Client: What surface of the target, a DUF600 family protein from Kribbella, does the binder cover?

Consultant: A helical face mixing hydrophobic and acidic side chains, along with neighbouring loops and part of another helix. All structures and binding effects here are computed, not measured, and may be mistaken.

Client: Here is the target: MSIPDQASLETIGLAMVKGVPEGWAKAVLTVSAVAATMETQLAVEMLDGSVEAGLSIDVEAQMACDDLRDAMYEEGKGTWYNAVFSVTPGDGIEAEFDYDNPPFDGGGTPDLLEDDQRAYPRDAVHLPSWHPSRSE

And the starting minibinder: DFFLDEDEEGEELEIMLKMLREMLKEFMEIVKEYGSDTDESSRILQIMLQAYIIFKREIRRFKR

The predicted pose of the binder on its target:
Amino acid sequence: MSIPDQASLETIGLAMVKGVPEGWAKAVLTVSAVAATMETQLAVEMLDGSVEAGLSIDVEAQMACDDLRDAMYEEGKGTWYNAVFSVTPGDGIEAEFDYDNPPFDGGGTPDLLEDDQRAYPRDAVHLPSWHPSRSE
Amino acid sequence: DFFLDEDEEGEELEIMLKMLREMLKEFMEIVKEYGSDTDESSRILQIMLQAYIIFKREIRRFKR
Repeated sequence: MSIPDQASLETIGLAMVKGVPEGWAKAVLTVSAVAATMETQLAVEMLDGSVEAGLSIDVEAQMACDDLRDAMYEEGKGTWYNAVFSVTPGDGIEAEFDYDNPPFDGGGTPDLLEDDQRAYPRDAVHLPSWHPSRSE
Repeated sequence: DFFLDEDEEGEELEIMLKMLREMLKEFMEIVKEYGSDTDESSRILQIMLQAYIIFKREIRRFKR
């Protein structure tokens, strides 16, 4: 079952809007992860059209992102490499998970990708064509 | 060889993981409350986060 845990989503959503100035229109958190390595980047779009990008979330929220990634593991199918979380004022958090594109925009080393395959094994049918563990 | 103790070891490892997670969360709160927002504090928190992730993964690998 790949349904995201609501408690983890709530923790992530609260962290995304913590300390956000009045006049914000949307907060977007991008997460890229493989093995024990995770990169997060928060961007806040303001009602006036300006964007503050390259922001960080606190460590508790980063733990929640990894907890979610771990909890969404399905035997033989692995877990996601990339995720996008979005929050707007008055609305809940929305999440999109990406199982198929490389983490870090392709910057993940073969060693990290193979470590991830050992931790979250995927059957060959679910292993992306670019993945270094893809062999017969 | 595979008597009662193997199943209890699995449960004990999951309890240990939960305890470690709570310990790391408490350490992170202590550093946040008493530490300054310095490069050193941020590095310590990232190291603790990475250690938590590694330990969680190794426990899960051991049980597979």

M28R/Q46S changes one residue in each binder helix. The start has no reliable pose, so neither has known contacts. Might this variant be expected to bind more poorly?

Consultant: No; predicted binding is similar. The pose stays unsettled, leaving no contacts to interpret, and the start remains the running best.

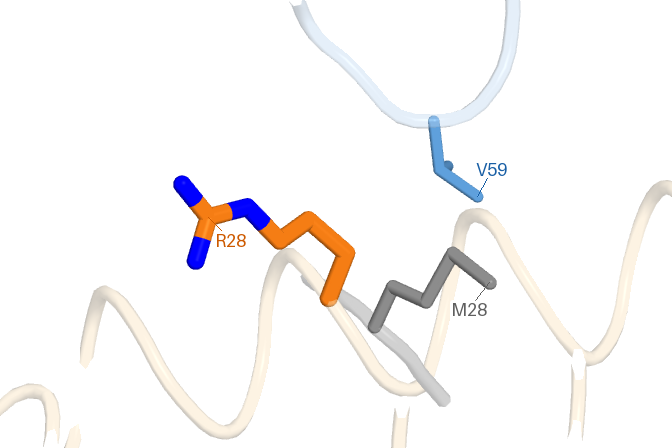
M28R near target Val59, with the old binder laid onto the new pose; in close-ups, old side chains are gray, new ones orange and target residues blue. The close-ups each come from a single predicted structure, whose polar contacts are dashed; some don't hold up in repeat predictions, and the text doesn't count them.

Client: Is Q50L/Y52F, at two second-helix positions also without established contacts, a stronger binder?

Consultant: No, it is predicted to bind about as well. Binder Leu50 rests against target Ala36 and Phe52 against target Met63, but these hydrophobic contacts bring no clear gain. Neither substitution is kept.

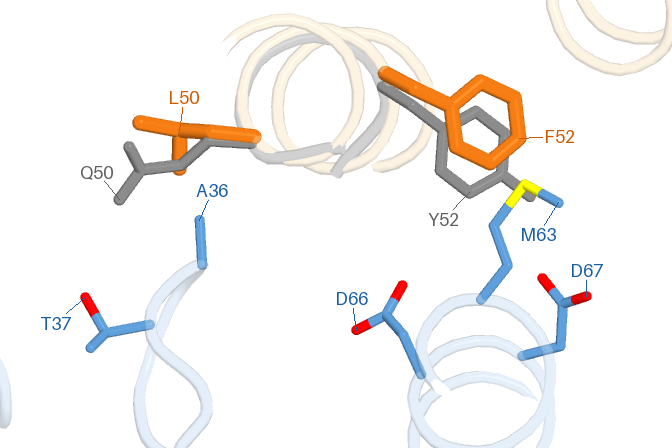
Q50L/Y52F with target Ala36, Met63 and Asp66.

Client: Should M28L/I53H go into the affinity-maturation round? Again, the old residues have no known partners.

Consultant: No; it seems to undermine predicted binding. There is still no dependable pose to explain why.

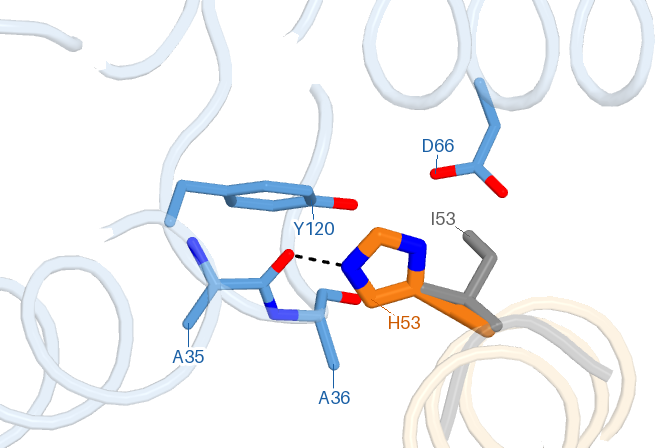
I53H with target Ala35, Ala36, Asp66 and Tyr120.

Client: Would K56R, replacing a second-helix lysine with no defined contacts, help or hurt the interaction?

Consultant: Help, according to the prediction. Binder Arg56 forms salt bridges with target Asp66 and Asp70 and lies against the latter. Both side chains are positive, but arginine's broad guanidinium group probably spans neighbouring carboxylates better. This becomes the running best.

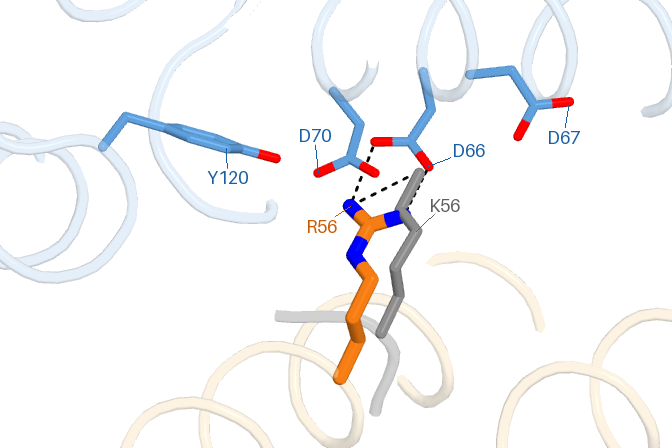
K56R with target Asp66, Asp67 and Asp70.

Client: Binder Lys25, in the first helix, now touches target Met63, and Ile53 touches target Ala36 and Asp66. Explain what K25L/I53L does to binding.

Consultant: It enhances predicted binding, and both substitutions carry forward. Leu25 meets target Glu60 and Met63, while Leu53 keeps the same partners. Binder Arg56 adds a salt bridge to target Asp67 and a hydrogen bond to the Asp66 backbone. Leucine plausibly suits the greasy methionine better than lysine does, though neither substitution appears alone.

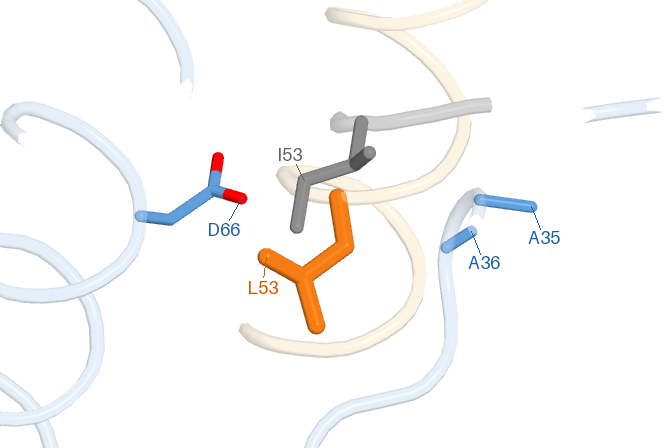
I53L with target Ala35, Ala36 and Asp66.

Client: Binder Leu45 sits against target Val59, and Arg61 is near the like-charged target Arg118. Might L45Y/R61E be expected to bind more poorly?

Consultant: Yes, much poorer binding is expected, with no reliable pose left. Glutamate ought to relieve the repulsion, so tyrosine crowding the valine is one suspect, but the two effects cannot be separated.

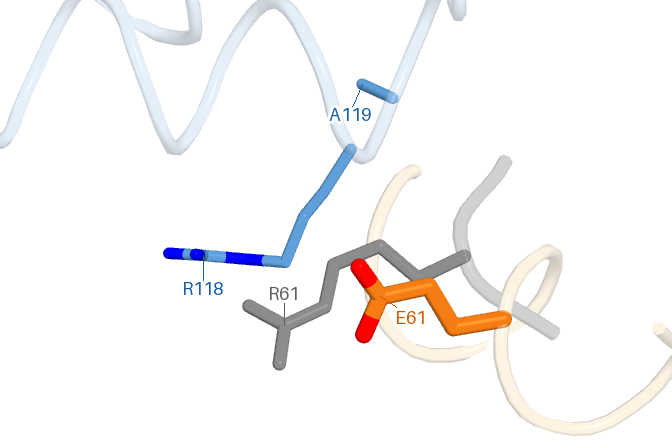
R61E with target Arg118 and Ala119.

Client: Binder Leu24 touches target Val59 and Met63, and Arg56 pairs with target Asp66, Asp67 and Asp70. Is L24A/R56M a stronger binder?

Consultant: No, it is modelled as weaker. Ala24 only grazes target Met63, and Met56 holds no lasting contact. New salt bridges, from binder Lys32 to target Glu60 and binder Arg60 to target Asp66, apparently cannot offset the lost hydrophobic bulk and charge.

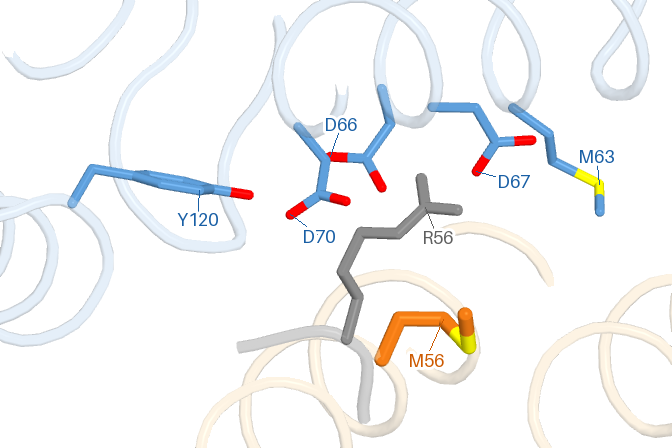
R56M with target Asp66, Asp67 and Asp70.

Client: Binder Leu49 contacts target Val59 and Gln62. Binder Arg57 touches target Ala36, hydrogen-bonds to Tyr120 and the Ala35 backbone, and pairs with Asp66, close to the positive Arg69. Should L49F/R57I go into affinity maturation?

Consultant: Optional; predicted binding seems unaffected, and the running best stays. Phe49 meets target Met38, Gln62 and Met63, and Ile57 meets target Ala35, Ala36 and Ala119. New packing and relief from repulsion may balance the lost polar bonds.

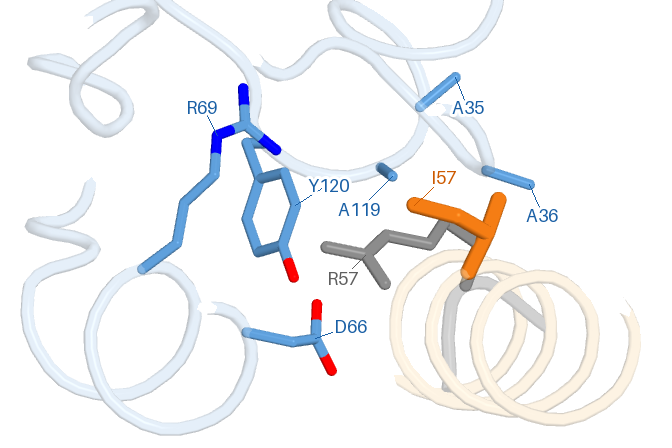
R57I with target Ala35, Ala36, Asp66, Arg69 and Ala119.

Client: Binder Ile54 touches target Ala36, and Arg61 still faces target Arg118. Would I54Y/R61F help or hurt?

Consultant: Hurt, in the model. Tyr54 keeps the alanine contact and Phe61 lies against target Arg118, while binder Met28 loses target Glu60. The rings may be too bulky, but the contacts offer no clear explanation.

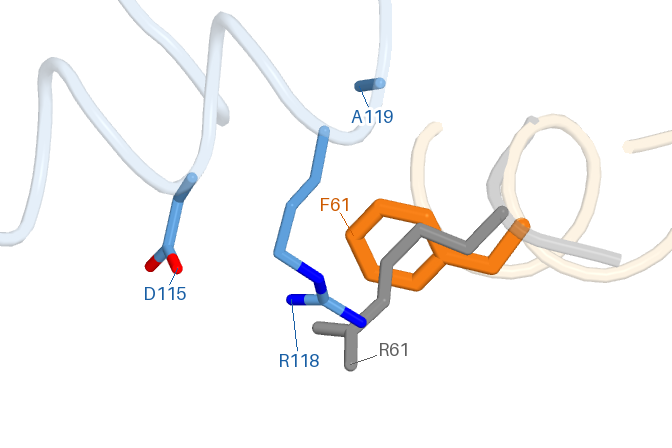
R61F with target Asp115, Arg118 and Ala119.

Client: Binder Arg56 engages the three target aspartates, and Arg57 engages target Asp66, Ala35, Ala36 and Tyr120. Explain what R56Y/R57H does to binding.

Consultant: It severely impairs predicted binding, and the pose becomes uncertain. Neither replacement carries a dependable positive charge. Since the variant with Ile57 holds up, losing Arg56 is the likelier cause.

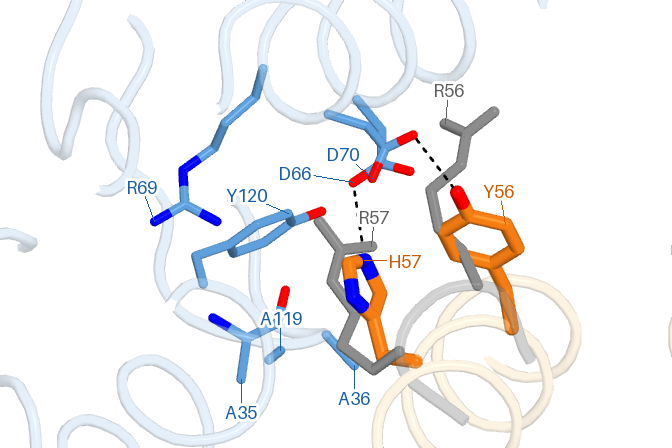
R56Y/R57H with target Asp66, Arg69, Asp70 and Tyr120.

Client: With binder Leu49 against target Val59 and Gln62, and Arg61 beside target Arg118, might L49D/R61Q be expected to bind more poorly?

Consultant: Yes, far poorer binding is expected, and no trustworthy pose emerges. Aspartate would push a negative charge into a hydrophobic contact on an already acidic face, which is probably costly, though Gln61 may contribute.

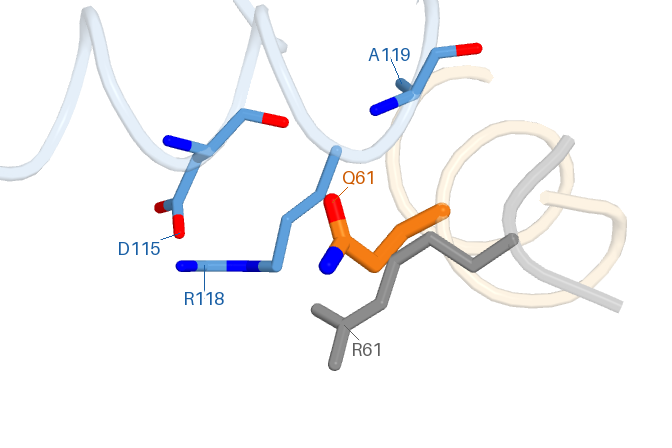
R61Q laid onto the earlier design's pose, with target Asp115, Arg118 and Ala119.

Client: Binder Leu53 touches target Ala36 and Asp66, and Arg61 remains near target Arg118. Is L53I/R61I a stronger binder?

Consultant: Yes, it is predicted to be stronger and becomes the running best. The restored Ile53 keeps those partners, and Ile61 nestles against target Arg118 and Ala119. Binder Leu49 gains target Met63, although Arg56 loses its bridge to target Asp70. Trading repulsion for compact packing at position 61 is a plausible reason, but it is not isolated.

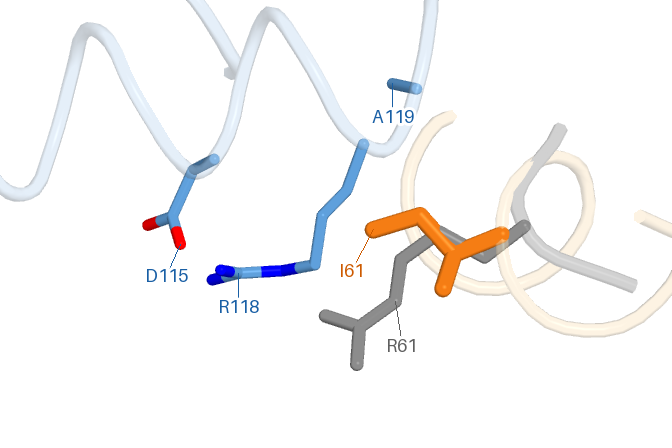
R61I with target Asp115, Arg118 and Ala119.

Client: Binder Leu25 rests on target Met63, while Leu45 just brushes target Val59. Should L25D/L45Y go into affinity maturation?

Consultant: No; it seems to undermine predicted binding badly, leaving no credible pose. Aspartate is a poor partner for methionine. Both variants containing Tyr45 also fare very badly, so either substitution could be responsible.

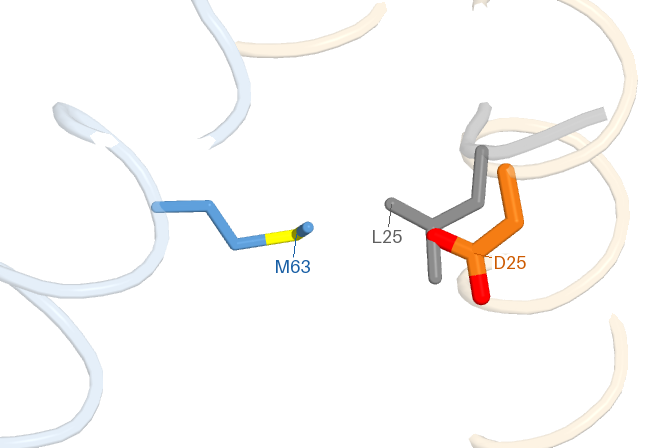
L25D laid onto the earlier design's pose, with target Met63.

Client: Binder Arg57 retains its contacts with target Ala35, Ala36, Asp66 and Tyr120, near Arg69. Binder Arg64, at the chain's end, touches target Pro121. Would R57L/R64N help or hurt?

Consultant: Help, by the prediction, and both substitutions join the running best. Leu57 fits against target Ala35 and Ala119. Asn64 keeps the proline contact and hydrogen-bonds to the backbone of target Arg118 and Ala119. Binder Leu24 and Met28 also gain target Met63. Leucine probably suits the alanines, and the short amide the exposed backbone, though their shares are unknown.

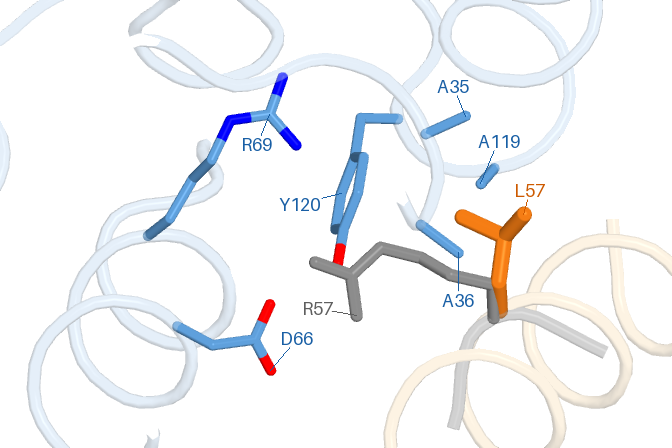
R57L with target Ala35, Asp66, Arg69 and Ala119.

Client: Binder Tyr52 scarcely reaches target Asp67, while Arg56 again bridges all three aspartates. Explain what Y52M/R56I does to binding.

Consultant: It greatly impairs computed binding, and the pose is no longer dependable. Isoleucine cannot form those salt bridges. Every variant that removes the charge at position 56 does worse, although each carries a second substitution.

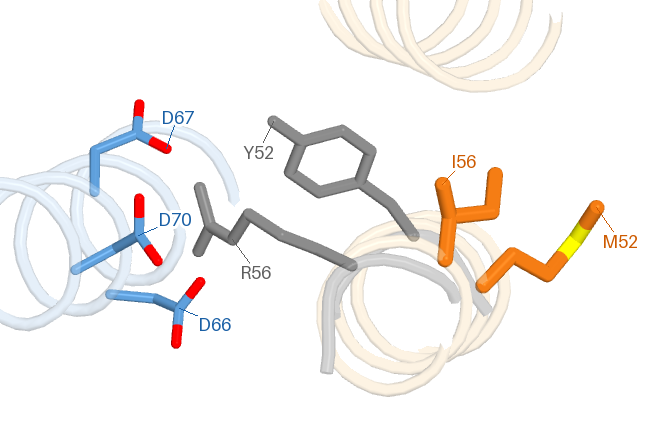
Y52M/R56I laid onto the earlier design's pose, with target Asp66, Asp67 and Asp70.

Client: Binder Leu25 lies on target Met63, and Tyr52 has only that faint contact with target Asp67. Might L25T/Y52R be expected to bind more poorly?

Consultant: Yes, much poorer binding is expected, without a reliable pose. Threonine may cover the methionine too thinly. Position 52 may also need its ring, since phenylalanine is tolerated in the starting design while methionine and arginine appear only in much weaker variants.

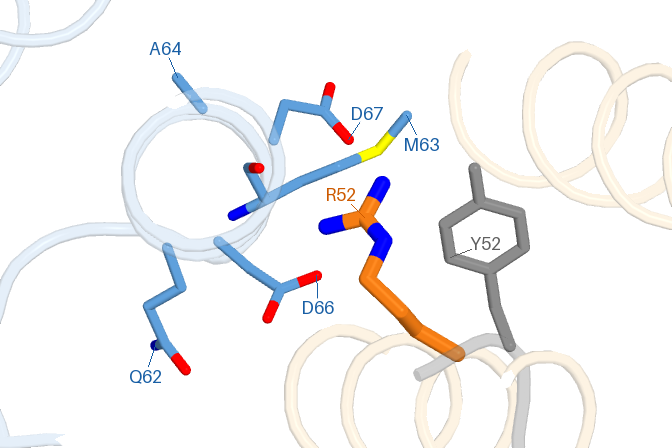
Y52R laid onto the earlier design's pose, with target Met63, Asp66 and Asp67.

Client: Binder Lys32, in the first helix, forms a salt bridge with target Glu60. Is K32R a stronger binder?

Consultant: No, it is predicted to bind about as well, and Lys32 stays. Arg32 makes no persistent target contact, which suggests that this bridge contributes little.

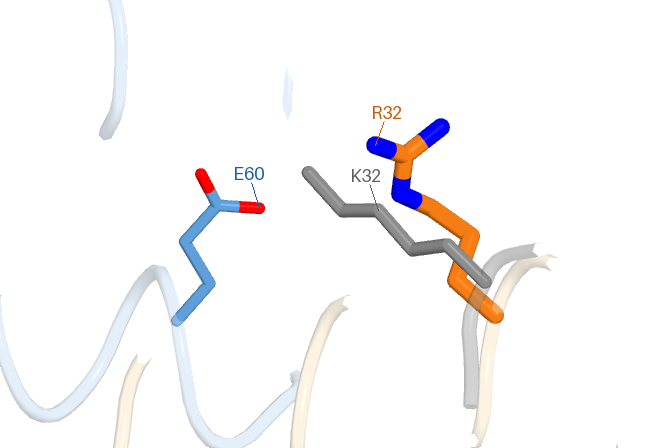
K32R with target Glu60.

Client: Which design is best overall?

Consultant: The one carrying K25L/K56R/R57L/R61I/R64N, with position 53 back at isoleucine. It is predicted to bind far better than the start, through a confidently modelled interface.

Its sequence is: DFFLDEDEEGEELEIMLKMLREMLLEFMEIVKEYGSDTDESSRILQIMLQAYIIFRLEIRIFKN

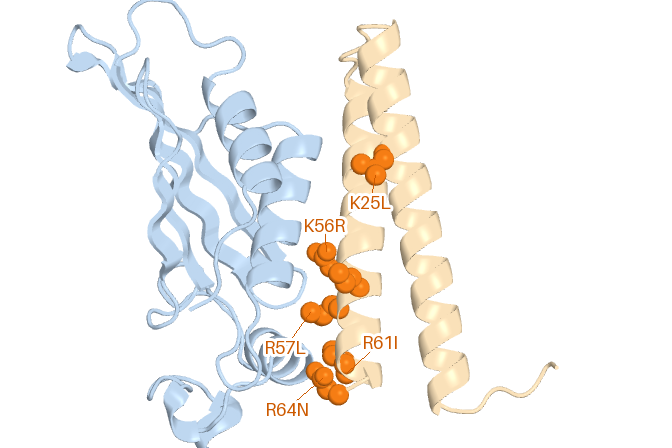
The whole final complex, with the target pale blue, the binder pale orange and side chains that differ from the start as orange spheres.

Client: What does this target want from a binder?

Consultant: The predictions favor positive charge facing target Asp66, Asp67 and Asp70. Binder Arg56 is the best-supported choice, being the only improvement made alone, and Arg21 and Arg60 add further salt bridges.

They also favor a hydrophobic cover over target Val59 and Met63, supplied by binder Leu24, Leu25, Met28, Leu45 and Leu49. Toward target Ala35, Ala36, Arg118 and Ala119, they favor aliphatic side chains at binder positions 53, 57 and 61, with Asn64 bonding to the target backbone.

They disfavor uncharged residues at binder position 56, small or polar ones at 24, 25 and 49, tyrosine at 45, losing the ring at 52, and rings at 54 and 61 together. Those cautions all rest on paired substitutions, so the blame on any single residue remains an inference.